Engineer: The target is acyl carrier protein from Halobacillus: MADVFDFDQFKSKKEMKKVTKENIVYEIFLSTVTYVQRHSVVYYDNPLEYITTDTSLYDLFKGDHTSFFTAFEELIQYWNIDIDLKETLPADQEFDRFSTIGDVCMFIERRVDGSNA

The starting binder is: SEEELREIERYKRELKRRIARFERNMTEEEREILEAFLEAVERGEDLEEAQRRFMARLEGIPLNSRYIHIAFAREQLALVRIERRVRAAA

This is the structural model for those sequences.
């Protein structure tokens, strides 16, 4: 009898929000790996076996700031994030601002959520 | 209800926009595989058969590309399953 008061409209909307949110978070991670792997010095045929949110960007790019800047630029263009790249990634501080894959993912997630607000 | 179906359609349109955005990172083969799956689902084919066929075609695709294809497909299937539940309750 609890099912009689199952508000299908509210349940369906909550379910859609959950599945869409989870997939957007997953897309952020996958797109980050995709664009990072296009420009990183370290390349993996099976990147998801080796790359996690804790993976060091400095290690993947072997300290090459220019390649990371290019990957980051392409990634934010993919997400239509409008920022000042030079303020976000000041020269010689790129790996200080973003140490791991997860740091980039969080940066994107905050701005995707903010755009929805 | 009609409101629920309208919301489901909005989520489907948003998913289509995200897929279209990511297509710049796909080969033509990858694009065709996903489009065939989405079309089969829209046509109302058996979801398990559509998924099986889709997964079989993905075996020739680089692993990184496979994961995002699977994520898009999983989201579409979830939305269709919610839609079917809503229509059955109407």

Analyst: Every structure and binding outcome here is a computed prediction, not a measurement.

Engineer: Binder F22 touches target Y78, binder N25 hydrogen-bonds to target Y35 and R38, and binder Y67 rests against target L30 and L48. Is a variant with F to V at position 22, N to Y at 25 and Y to K at 67 predicted to bind more strongly?

Analyst: No, it appears far weaker, with no reliable placement. Lost hydrogen bonds and a charge beside leucines could both contribute.

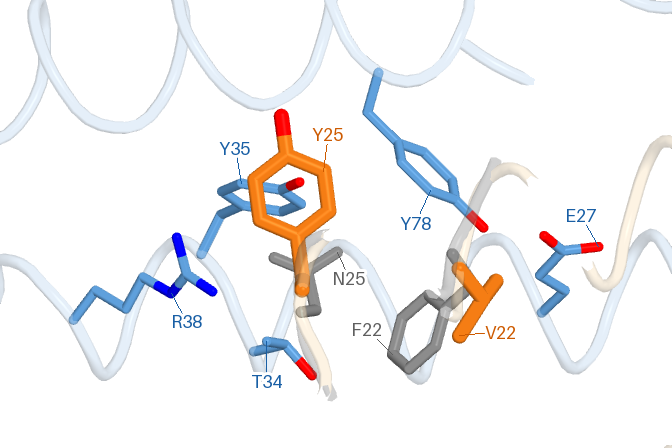
Binder N to Y at 25 and F to V at 22, overlaid on the earlier pose, with old side chains gray, new ones orange, and target Y35, R38 and Y78 blue. The close-ups each come from a single predicted structure, whose polar contacts are dashed; some don't hold up in repeat predictions, and the text doesn't count them.

Engineer: Binder Q51 has no steady target contact. What does Q to Y at position 51 do to affinity?

Analyst: Predicted affinity holds steady, so the starting design stays. The tyrosine doesn't engage either, though binder F22 gains target S31.

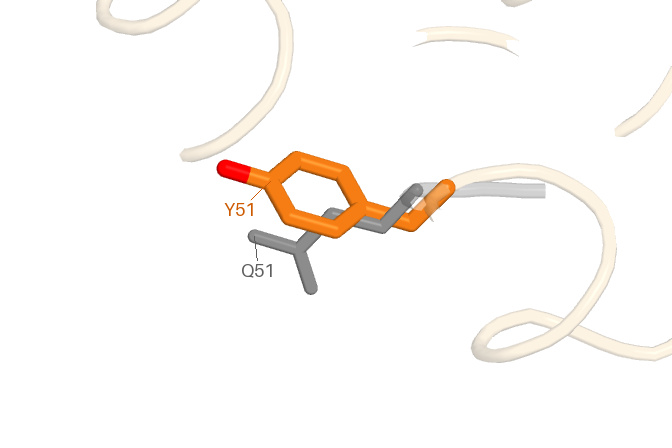
Binder Q to Y at 51, with no target residue near enough to draw.

Engineer: Binder E4 hydrogen-bonds to target S12 and the Q9 backbone. Could E to R at position 4 boost binding?

Analyst: No, predicted binding falls sharply, and the pose is uncertain. Arginine probably cannot replace glutamate as a hydrogen-bond acceptor.

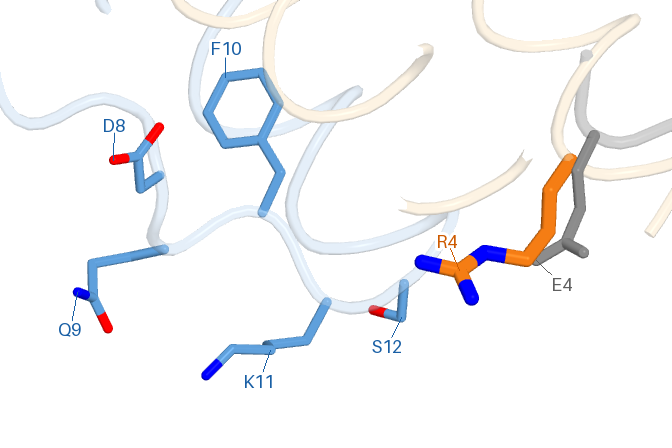
Binder E to R at 4, near target Q9 and S12.

Engineer: Binder I82 lies against target E15 and M16. Does I to A at position 82 make a stronger binder?

Analyst: No, it is predicted weaker. The pose shifts and alanine only grazes target F10, suggesting that isoleucine's bulk supports this arrangement.

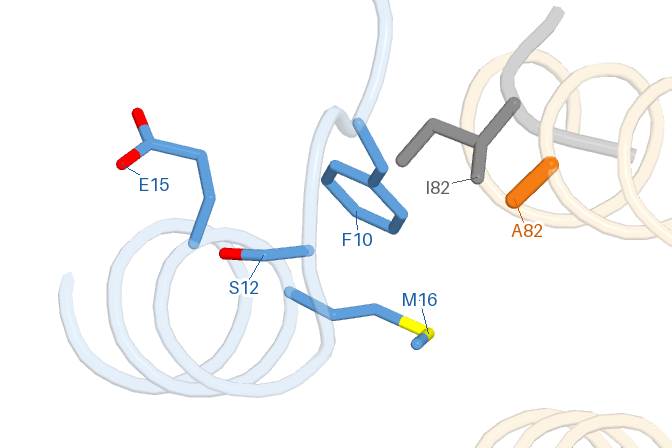
Binder I to A at 82, near target F10, E15 and M16.

Engineer: Binder E14 makes no lasting contact. Is E to R at position 14 predicted to strengthen binding?

Analyst: Yes, it appears stronger and becomes the working design. Arginine makes no lasting contact here either, so contacts don't explain the gain.

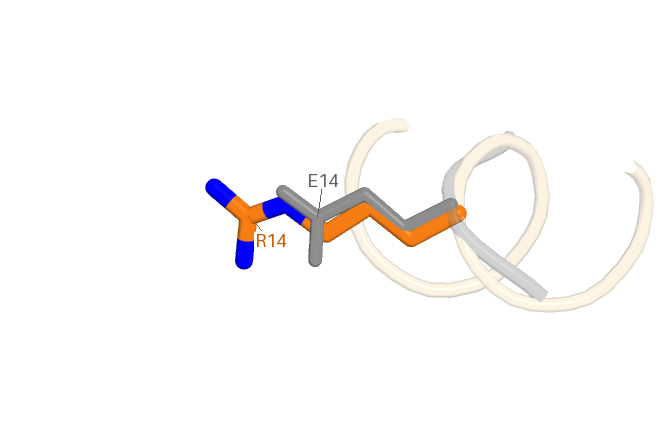
Binder E to R at 14, with no target residue within drawing range.

Engineer: Binder A71 touches target Y26, and its backbone hydrogen-bonds to target N23. What does A to I at position 71 do?

Analyst: It lowers predicted affinity. Isoleucine touches both residues, but that hydrogen bond goes, as does binder N25's to target R38. The added bulk may fit this setting poorly.

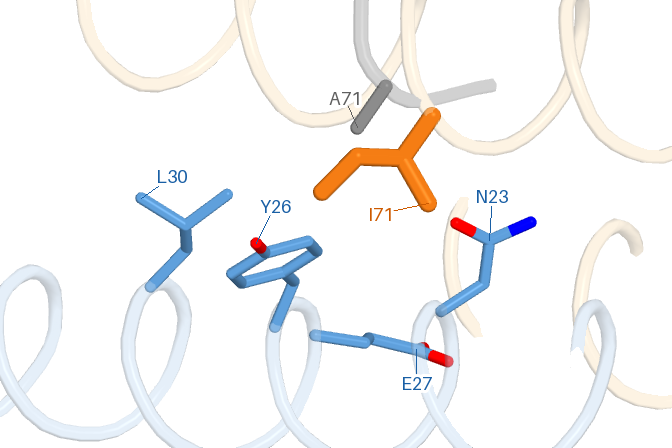
Binder A to I at 71, near target N23 and Y26.

Engineer: Binder I82 still meets target E15 and M16. Could I to A at position 82 help alongside binder R14?

Analyst: No, expected binding drops steeply, with no dependable pose. Again, nothing seems to compensate for the lost packing.

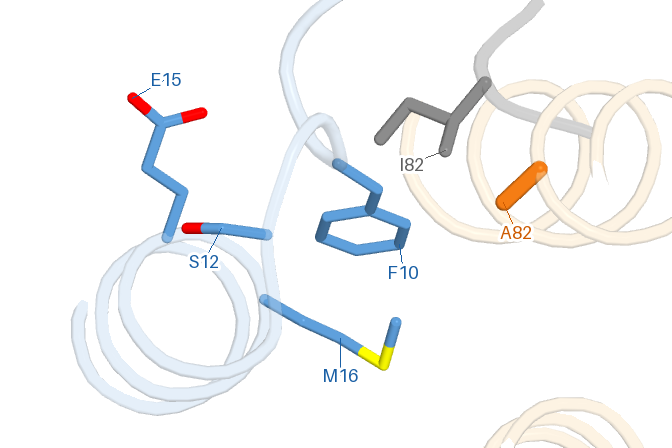
Binder I to A at 82, beside target F10, E15 and M16.

Engineer: Binder E4 contacts target Q9 and S12, binder R21 salt-bridges target E27 and touches Y78 and W79, and binder L79 meets target M16. Does E to L at position 4, with R to Y at 21 and L to A at 79, beat the working design?

Analyst: No, it is predicted far weaker and cannot be placed reliably. Polar bonds and packing may both suffer, but no single mutation can be blamed.

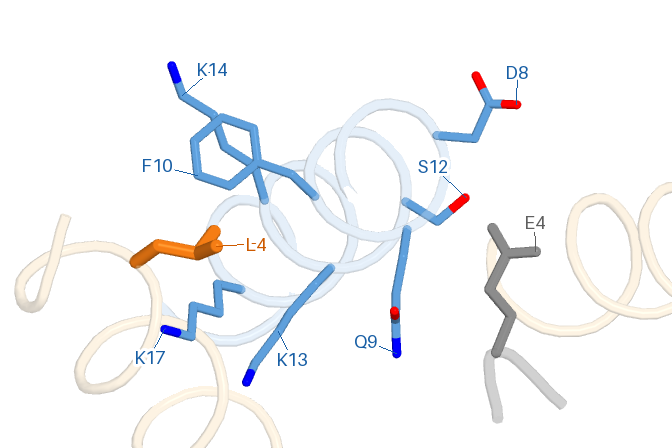
Binder E to L at 4, overlaid on the earlier pose near target Q9 and S12.

Engineer: Binder Y67 covers target L30 and L48. Is Y to L at position 67 predicted to bind more strongly?

Analyst: No, it appears weaker. Leucine keeps both and adds target V33, but the binder moves, losing contacts from its R21 to target W79 and its N25 to target Y35. Those losses may outweigh the gains.

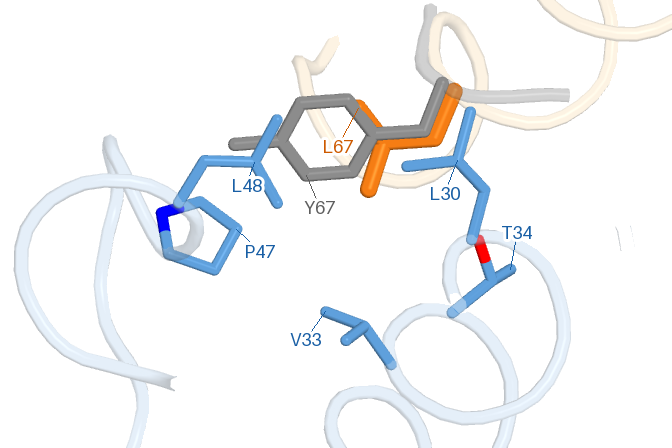
Binder Y to L at 67 near target L30, V33 and L48, with the old binder overlaid on the new pose.

Engineer: Binder F72 leans on target E27. What does F to Y at position 72 do?

Analyst: It greatly lowers computed affinity, leaving no trustworthy pose. There may be no room for the added hydroxyl.

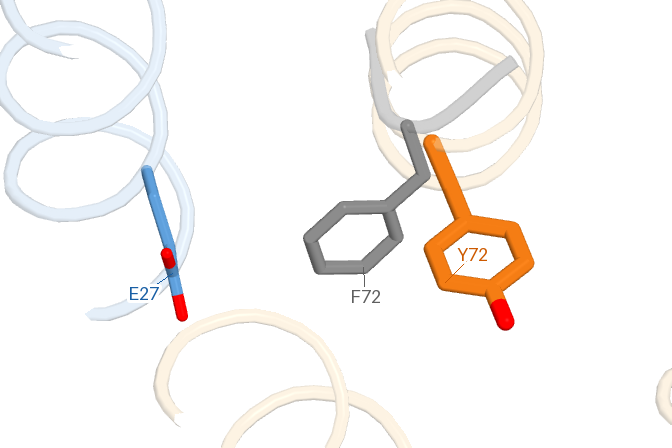
Binder F to Y at 72, overlaid on the earlier pose near target E27.

Engineer: Binder Q51 is unengaged, binder A71 meets target N23 and Y26, and binder I82 meets target E15 and M16. Could Q to Y at position 51, A to I at 71 and I to A at 82 together boost binding?

Analyst: Yes, predicted binding improves, and all three are kept, although none helps alone. In a shifted pose, binder Y51 reaches target F5 and F7, binder I71 meets target N23 and Y26, and binder A82 brushes target F10. Together they may reseat the binder toward the target's aromatic loop.

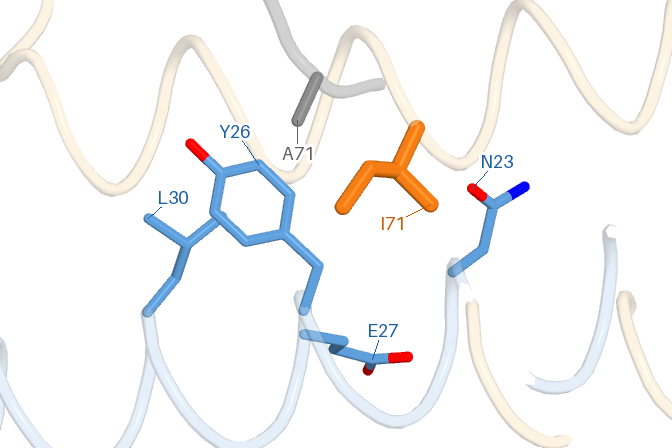
Binder A to I at 71, beside target N23, Y26 and L30.

Engineer: Binder E9 and A90 lack steady contacts, while binder Y67 touches target L30 and L48. Do E to Q at position 9, Y to L at 67 and A to M at 90 make a stronger binder?

Analyst: Yes, it is predicted stronger and becomes the working design. Binder L67 keeps target L30, and the other two stay unengaged. The contacts reveal neither the reason nor the mutation responsible.

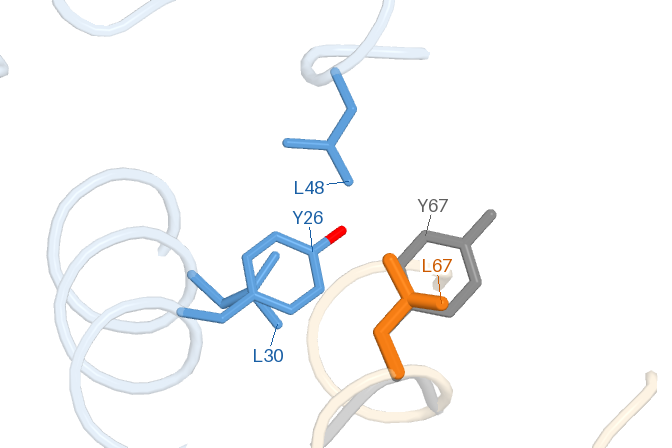
Binder Y to L at 67, near target Y26, L30 and L48.

Engineer: Binder F22 grazes target Y78, binder R24 grazes target N80, and binder A78 sits against target F10. Are F to L at position 22, R to Y at 24 and A to S at 78 predicted to strengthen binding?

Analyst: No, the variant appears far weaker, its placement unresolved. A polar serine may suit the phenyl ring poorly, though the other mutations could matter too.

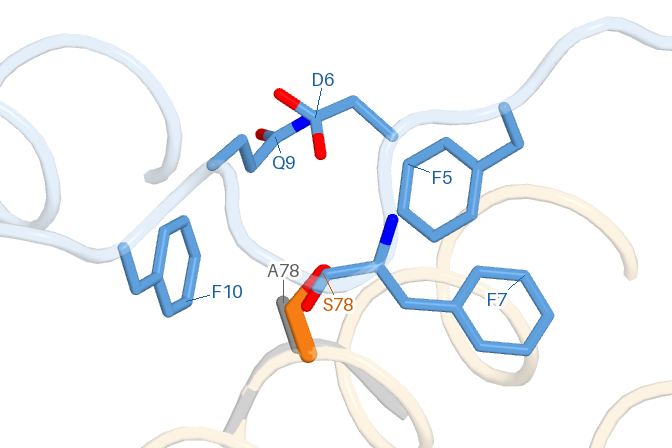
Binder A to S at 78, overlaid on the earlier pose near target F7 and F10.

Engineer: Binder I68 touches target L30. What does I to V at position 68 do?

Analyst: It raises predicted affinity and is kept. Valine retains that contact, while binder R21 gains a hydrogen bond to target Y78's backbone and binder R24 settles against the same residue. Trimming a methyl group may ease the fit.

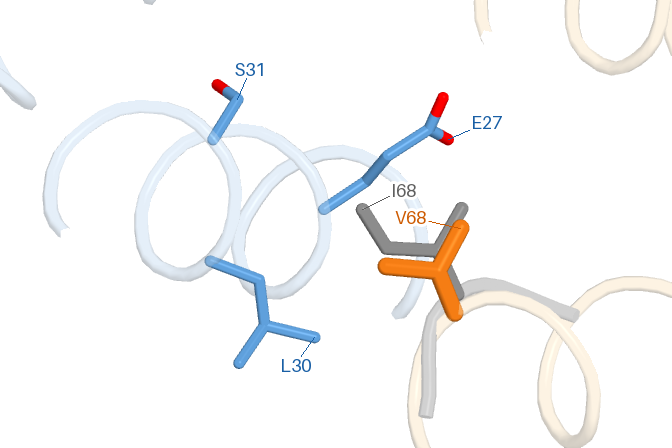
Binder I to V at 68, near target E27, L30 and S31.

Engineer: Binder R85 salt-bridges target D8 and hydrogen-bonds to the target's F10 backbone. Could R to K at position 85 boost binding?

Analyst: No, modelled binding declines. Lysine only skims target D8. Charge alone seems insufficient without arginine's reach and branched hydrogen-bonding tip.

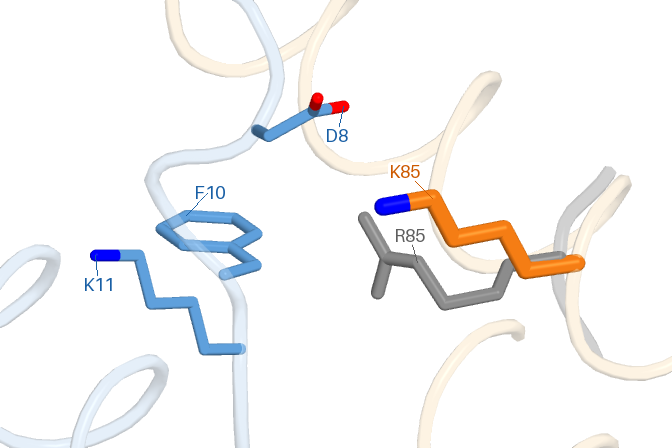
Binder R to K at 85, near target D8 and F10.

Engineer: Binder R14 and R24 hydrogen-bond to the target backbone at G114 and Y78 respectively, and binder N25 to target Y35 and R38. Do R to F at position 14, R to Y at 24 and N to A at 25 beat the working design?

Analyst: No, predicted binding is far weaker. Binder F14 meets target T20, I24 and N116, binder A25 meets target Y78, and binder Y24 disengages. The new packing apparently cannot replace the hydrogen bonds.

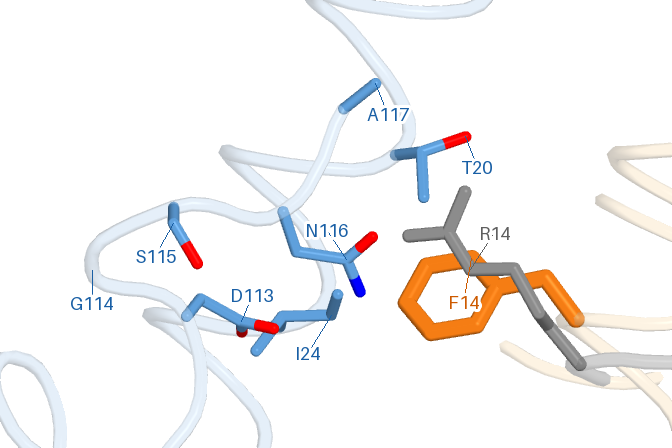
Binder R to F at 14, near target T20, I24, G114 and N116.

Engineer: Which design is best overall?

Analyst: The one that adds I to V at position 68, predicted to bind far better than the start: SEEELREIQRYKRRLKRRIARFERNMTEEEREILEAFLEAVERGEDLEEAYRRFMARLEGIPLNSRLVHIIFAREQLALVRAERRVRAAM

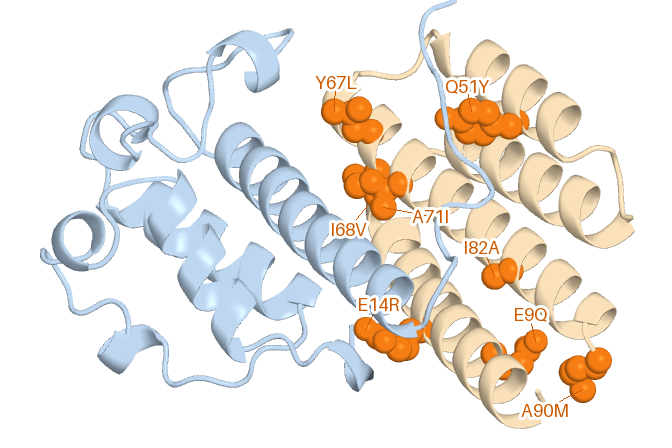
The final complex, with the target pale blue, the binder pale orange and mutated side chains as orange spheres.

Engineer: What does this target want from a binder?

Analyst: The predictions favor aromatic and aliphatic cover for its nonpolar surfaces. Binder Y11 lies on target M16, and binder L47, Y51, L77, A78 and L79 cover the loop bearing target F5, F7 and F10. Binder L67, V68 and I71 cover target Y26 and L30, with valine preferred to isoleucine at 68.

They also favor precise polar partners: binder R14, R21 and R24 for the target backbone, binder N25 for target Y35 and R38, and binder R18, R74, R81 and R85 for the target's acidic E27, D3 and D8.

In the binder, they disfavor arginine at 4, tyrosine at 72, lysine at 85, and trading several hydrogen bonds for packing. Context matters too: binder L67, I71 and A82 each lower predicted binding alone, yet all belong to favored combinations.